# Fitting a minibinder to a NimA-like flavoprotein

A site that mixes aromatic rings, charged side chains and exposed backbone poses a chemical problem: a binder must cover the greasy surfaces without stranding the polar groups. Here that site belongs to a nitroimidazole reductase NimA-like FMN-containing flavoprotein from Hyphomicrobiales, and the binder is a helical protein of 94 residues. Every structure and binding effect described here is computed, and nothing has been measured.

The target, possibly one domain of the full protein: MAAGVSTAAPGGESLAARGENSSCHYSDNEEEAMMIIRELTHNQCISLIEAKRVARLGCSLDGQPYVVTIFYAYAEGHAYAFTLPGRKLDIMRANPKVALLVEETGSGRSWKSAMAEGSFEELPDRIGHKTLRERAWTLLSKYSDWWEPGALKPELPPVTDQSPHTFFRIHIDRVTGREAIDVEEQP

The starting binder: DNDKKYKAFGRNAIIMLVFSIDGDEESVKEIMQEFKQKIEGANDEEEAKEILKQFAEALAEKFDVDLEALEELVDFFFDKYQKYLEENEDEDDQ

In silico complex, binder last:
């Protein structure tokens, strides 16, 4: 029986005639034809925001934008988070208008992004805000991602909190979003 | 299994600490990955807590953030993790 078979001959293409010329144009055109950009619906934006835990937070003061990354959890029109003292907290206390940008990279060249515009609301360590702080911790700790694997049961919040960290939420007023779809990867 | 849980706790606490301060993602990327690898090498939950305290020191030095505040946040996360373990160890075998 035939036993040998080494056929990986990469150099056989020297015989390819020349055809020509601007072959780069064909490649560029094919790649452009394979992508579609479209807007996300409101529900698609909310679904993306609800599914993610990391966002770019945009805030501003005196015309100066400031952007940082935060960890958050979404529920019922709000993104809950906490922060230590710092510039983002100072800015949001002075101007509560903020934006959140979330994104997801899919297979190939696919991606989604959604931006939420909204308002900062501090949940201070005072009477009247304890239930919201407990809700914020519950939401932030519920997802198994931060205790992979294994589901985490949200437990009773700490009794005394004189900690320097500040819980806050962002009330979401408006969302917009876009996605890029690779046509050959449509299900 | 507790071995996997304290490593997951450590990795997620690193994420929570980094995003609780005013740091940009690029400037923390290398230090986050370094300390995530240290967590993977930890032998128990107490060692993971110590690695998180070292991470807090590194963050405070780089970003001019109050170290005591970061260490209190580590203690807060560890307390929550300890309570989670007590309820999930299944020590009721009677």
């Amino acid at each position: 029986m035939a036993a040998g078979v080494s056929t990986a001959a990469p150099g056989g293409e020297s015989l390819a005639a020349r055809g020509e010329n601007s072959s780069c144009h064909y490649s560029d055109n094919e790649e452009e034809a394979m992508m579609i950009i479209r807007e996300l619906t409101h529900n698609q934006c909310i679904s993306l925001i609800e599914a993610k835990r990391v966002a770019r937070l945009g805030c501003s003061l005196d015309g100066q934008p400031y952007v940082v990354t935060i960890f958050y959890a979404y529920a019922e029109g709000h993104a809950y988070a906490f922060t230590l003292p710092g510039r983002k907290l100072d800015i949001m206390r002075a101007n509560p208008k903020v934006a959140l940008l979330v994104e997801e990279t899919g297979s190939g060249r696919s991606w989604k992004s959604a931006m939420a515009e909204g308002s900062f609301e501090e949940l201070p360590d005072r009477i009247g805000h304890k239930t919201l702080r407990e809700r914020a911790w519950t939401l932030l700790s519920k997802y198994s991602d931060w205790w992979e694997p294994g589901a985490l049961k949200p437990e009773l919040p700490p009794v005394t909190d004189q900690s320097p960290h500040t819980f806050f939420r962002i009330h979401i007023d408006r969302v917009t979003g876009r996605e890029a779809i690779d046509v050959e990867e449509q299900p | 299994d507790n071995d996997k849980k304290y490593k997951a706790f450590g990795r997620n606490a690193i994420i929570m600490l980094v995003f609780s301060i005013d740091g940009d993602e690029e400037s923390v990327k290398e230090i986050m990955q370094e300390f995530k690898q240290k967590i993977e090498g930890a032998n128990d939950e107490e060692e993971a807590k110590e690695i998180l305290k070292q991470f807090a020191e590194a963050l405070a030095e780089k970003f001019d953030v109050d170290l005591e505040a970061l260490e209190e946040l580590v203690d807060f996360f560890f307390d929550k993790y300890q309570k989670y373990l007590e309820e999930n160890e299944d020590e009721d075998d009677q």

Each mutant is built on the current lead, the best design so far, and compared with it. Residues belong to the binder unless marked as the target's.

## The contact faces of helices 1 and 4

The first mutant combines M16E and F19I in helix 1, and scores far below the starting design. Originally, M16 lies against the target's F71 and F82, while F19 covers the target's V54, T69, I70 and F71. The mutant cannot be placed reliably on the target. A charge among aromatic rings and a smaller side chain at position 19 are both plausible causes.

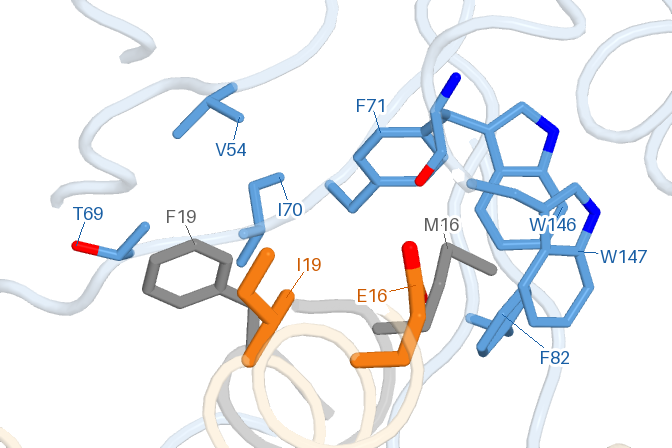
M16E and F19I near target V54, T69, I70, F71 and F82, with old side chains in gray, new ones in orange and target residues in blue. Here and below, any dashes link polar atoms that lie close in one sampled model; a bond that most other predictions lack is treated as absent in the text.

With F76R and Y81E in helix 4, predicted binding is weaker. F76 sits against the target's W137 and H165, whereas Y81 has no consistent partner. The mutant's binding position is uncertain, but arginine may be a poor substitute for a nonpolar ring here.

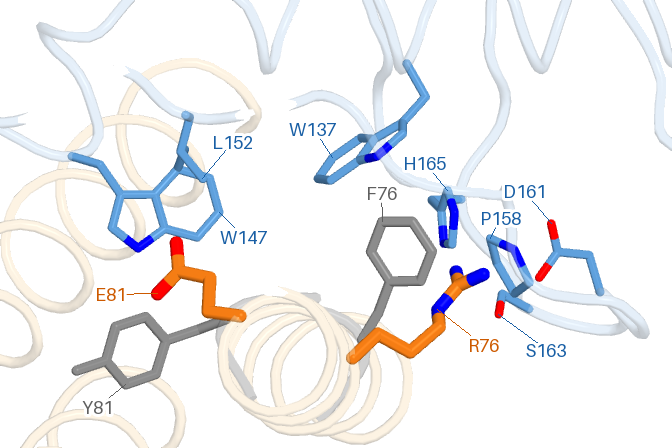
F76R and Y81E laid onto the earlier design's pose, near target W137, W147 and H165.

The swaps N12L and F76W have a positive predicted effect, and this mutant becomes the current lead. In helix 1, N12 touches only the target's W146, while leucine also reaches its S141 and W147. The larger ring at position 76 keeps the target's W137 and H165 and adds its V159 and F167. Elsewhere, I15 gains the target's Y143, and M16 its L140. Fuller nonpolar packing probably helps, though either swap could be responsible.

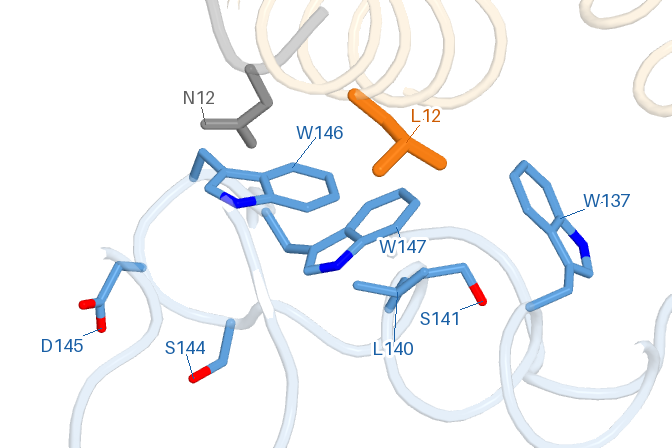
N12L beside target S141, W146 and W147.

A mutant carrying R11H in helix 1 and L73F in helix 4 scores below the current lead. R11 has no stable contact in the lead, and histidine only grazes the target's E148. L73 fits among the target's F82, L84 and H165, whereas phenylalanine meets its P164 and H165. The binder shifts: despite new contacts at A8 and D22, L12 loses the target's S141, and I15 its F71 and Y143. The ring may be too bulky for leucine's place.

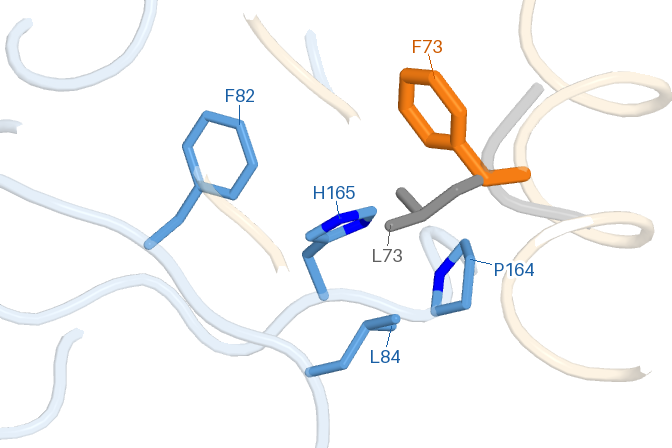
L73F with target F82, L84, P164 and H165.

Pairing W76L with K80Y weakens predicted binding. Of the tryptophan's partners, leucine retains only the target's H165. One turn along helix 4, tyrosine keeps K80's contact with the target's W137 and leans on its P157 and P158, but the lysine's hydrogen bond to the P157 backbone disappears. The added packing apparently cannot repay these losses.

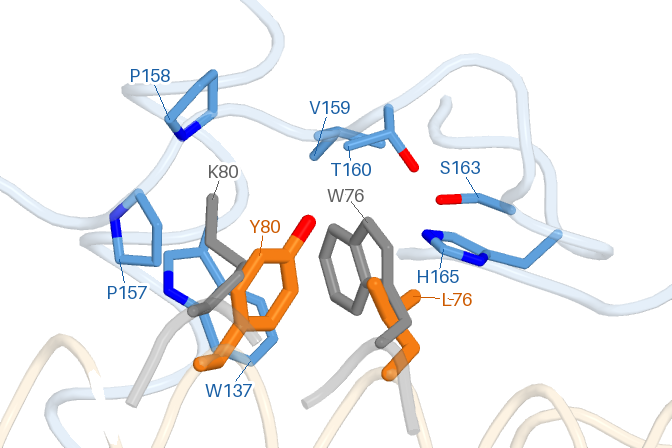
W76L and K80Y near target W137, P157, P158 and H165.

For M16I with I21Y, the predicted effect is strongly negative. In the lead, M16 nestles among the target's F71, F82, W137 and L140, and the loop residue I21 makes a backbone hydrogen bond to the target's K88. No dependable complex emerges for the mutant. Branched isoleucine may fit poorly where flexible methionine sits, or tyrosine may crowd the loop.

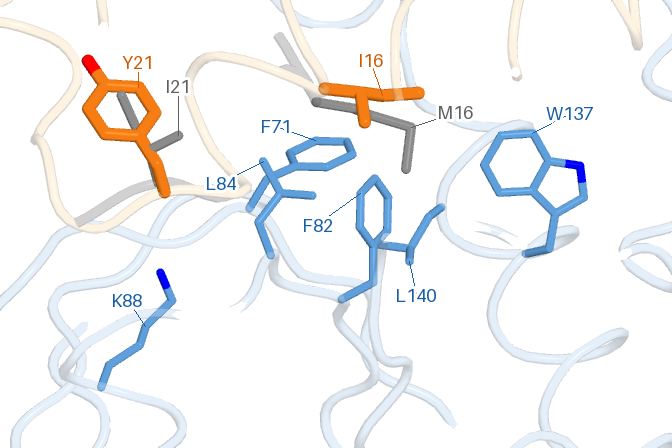
M16I and I21Y with target F71, F82, K88, W137 and L140.

## The edges of the helical interface

Swapping in K80E and Y84M, both in helix 4, gives weaker predicted binding. Glutamate touches the target's W137 and P157 but cannot donate lysine's hydrogen bond to the backbone. Position 84 moves from the target's K153 to its P154, and I15 loses the target's Y143. The missing hydrogen bond echoes K80Y, although neither mutant isolates its value.

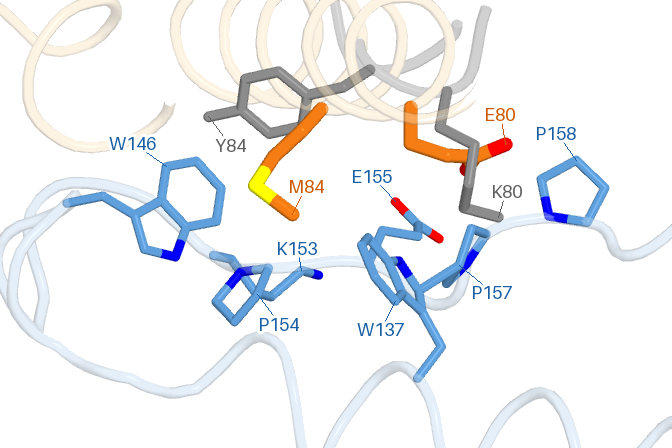
K80E and Y84M near target W137, K153, P154 and P157.

The mutant with I15E in helix 1 and E72G in helix 4 scores far above the current lead and replaces it. Glutamate 15 keeps isoleucine's contact with the target's F71 but not its Y143, and glycine 72 hardly reaches the target's P164, on which E72 rested. M16 also loses the target's L140.

The gains appear around the loop after helix 1. D22 meets the target's V68, while G23 and E25 form backbone hydrogen bonds with the target's T69. Closer seating of this loop may account for the improvement, but the local contacts do not explain how either swap produces it.

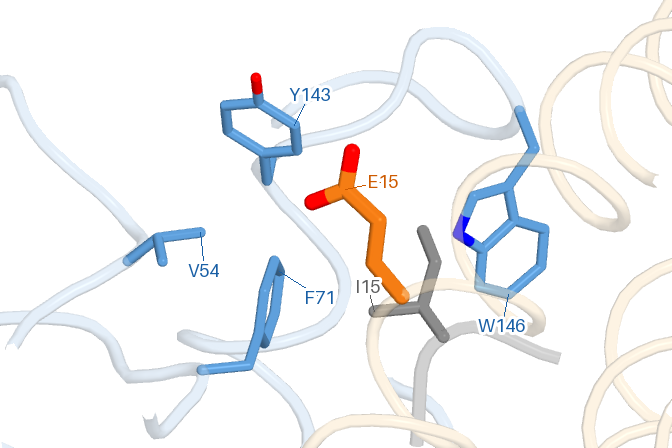
I15E beside target F71 and Y143.

Predicted binding is stronger with A69N and Y84F, and both swaps join the current lead. In helix 4, A69 only brushes the target's L84 and P164, while asparagine settles against that proline. Y84 by now lies against the target's W146, W147 and A151; phenylalanine keeps the tryptophans and exchanges the alanine for the target's L156. A ring without a hydroxyl may suit this greasy patch, though position 69 could matter as much.

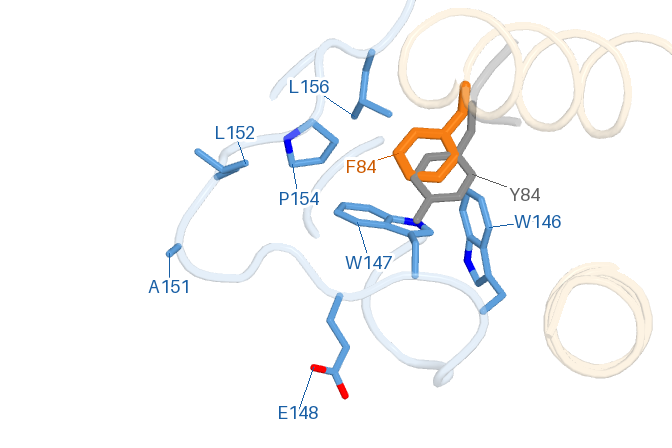
Y84F among target W146, W147, A151 and L156.

## Aromatic contacts on the target's strands

Together, F19N and N88K have a large negative predicted effect. F19 spans the target's V54, T69, I70 and F71, while N88, in helix 4, scarcely meets the target's P154. The mutant has no trustworthy placement. Replacing the ring with a small polar group is the likelier cause, consistent with the mutant containing F19I.

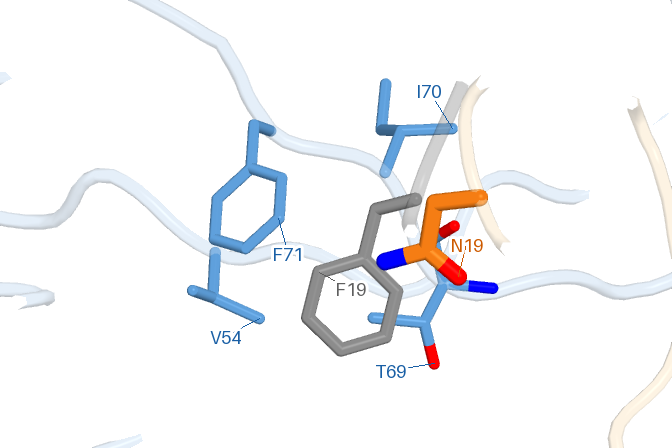
F19N against target V54, T69, I70 and F71.

The combination of N69M and W76T scores far below the current lead. In the lead, N69 touches the target's P164, and W76 its W137, H165 and F167. The new contacts cannot be read with confidence, but threonine is probably too small to fill the tryptophan's space. The arginine and leucine mutants also fit a preference for an aromatic ring here.

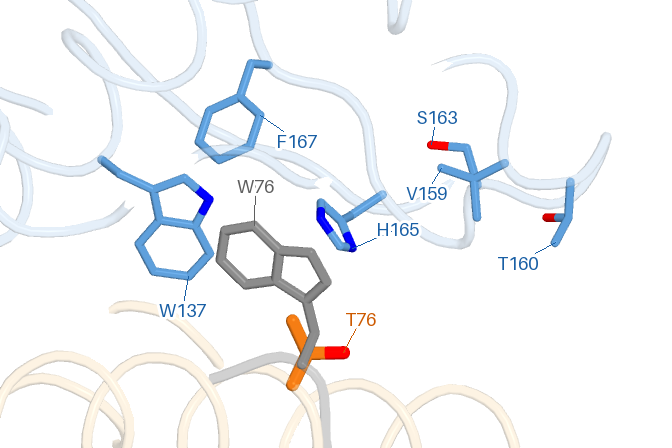
W76T with target W137, H165 and F167.

## Contacts with the target's loops

A8G in helix 1 with E87K in helix 4 makes predicted binding much weaker. Position 8 trades packing against the target's W146 for a backbone hydrogen bond to its S144. E87 skims the target's E155, L156 and P157, whereas lysine rests on its L152 and E155. These contacts do not explain so large a drop; glycine's tendency to loosen helices may contribute.

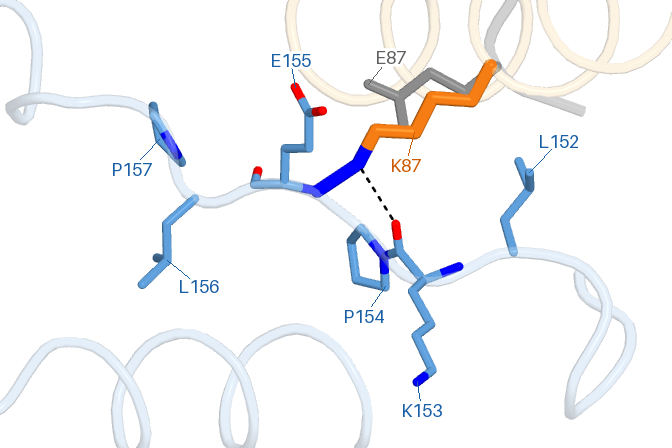
E87K near target L152, E155, L156 and P157.

K5M and E45L leave predicted binding essentially unchanged, so neither is kept. At position 5 in helix 1, methionine touches the target's W146 as lysine does, perhaps because both offer a long, flexible chain. Position 45, in helix 3, has no lasting target contact in either form.

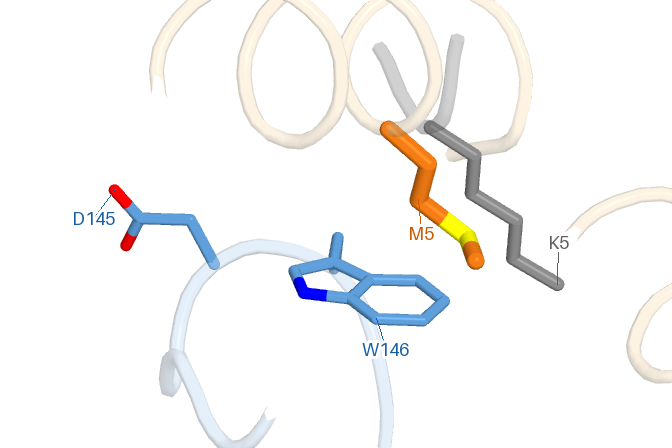
K5M beside target D145 and W146.

The predicted effect of F19K with D22E is strongly negative. In the lead, D22 hydrogen-bonds to the target's Y66 and to the backbone of its R87 and K88, and forms a salt bridge with that lysine. The mutant finds no convincing bound arrangement. Glutamate keeps the charge but may be too long for this network, while lysine at position 19 puts a charge where a ring covered a largely nonpolar patch.

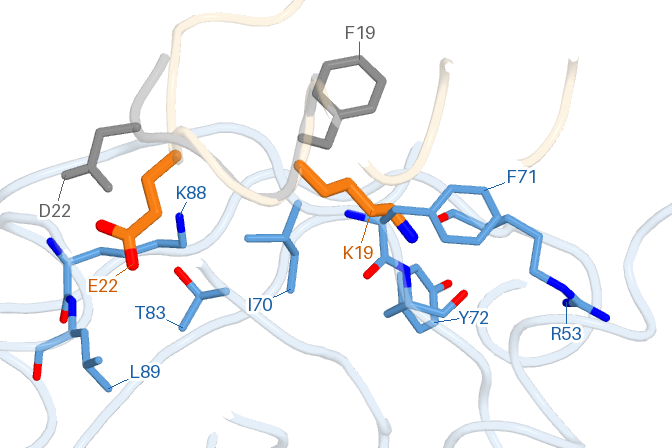
F19K and D22E laid onto the earlier design's pose, near target I70, F71 and K88.

With N69H and K80L, the mutant scores far below the current lead. In the lead, N69 rests on the target's P164, while K80 lies along its W137 and now hydrogen-bonds to its P158 backbone. The mutant's placement is unresolved. Leucine's side chain cannot make that bond, though histidine at position 69 may also carry a cost.

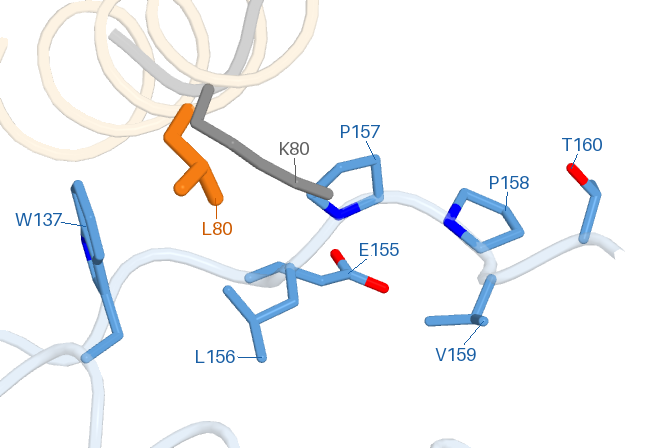
K80L near target W137, P157 and P158.

## The interface as a whole

The best design overall carries N12L, I15E, A69N, E72G, F76W and Y84F. Its predicted binding is far stronger than the starting binder's, and its interface is modelled with confidence.

Its sequence: DNDKKYKAFGRLAIEMLVFSIDGDEESVKEIMQEFKQKIEGANDEEEAKEILKQFAEALAEKFDVDLENLEGLVDWFFDKYQKFLEENEDEDDQ

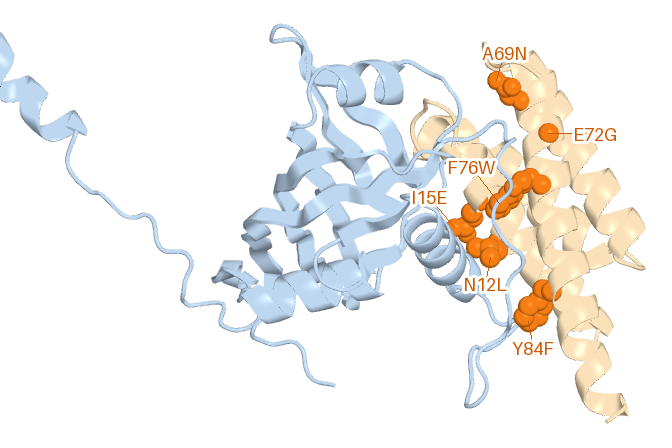
The final complex, with the target in pale blue, the binder in pale orange and the side chains that differ from the start as orange spheres.

Because the swaps come in pairs, preferences at single positions remain inferences. On helix 1, the predictions favor leucine at 12, flexible methionine at 16 and phenylalanine at 19, gathered around the target's F71. On helix 4, they favor leucine at 73, tryptophan at 76 beside the target's W137, and phenylalanine at 84 against its W146 and W147.

The favored polar contacts come from a short aspartate at 22 by the target's K88, a backbone at 23 and 25 that reaches its T69, and a lysine at 80 that bonds to its proline-rich loop. The predictions also support keeping E15 and G72 together, along with N69. They disfavor charge at 16, 19 or 76, smaller side chains at 19 or 76, extra bulk at 73 and, more tentatively, glycine at 8.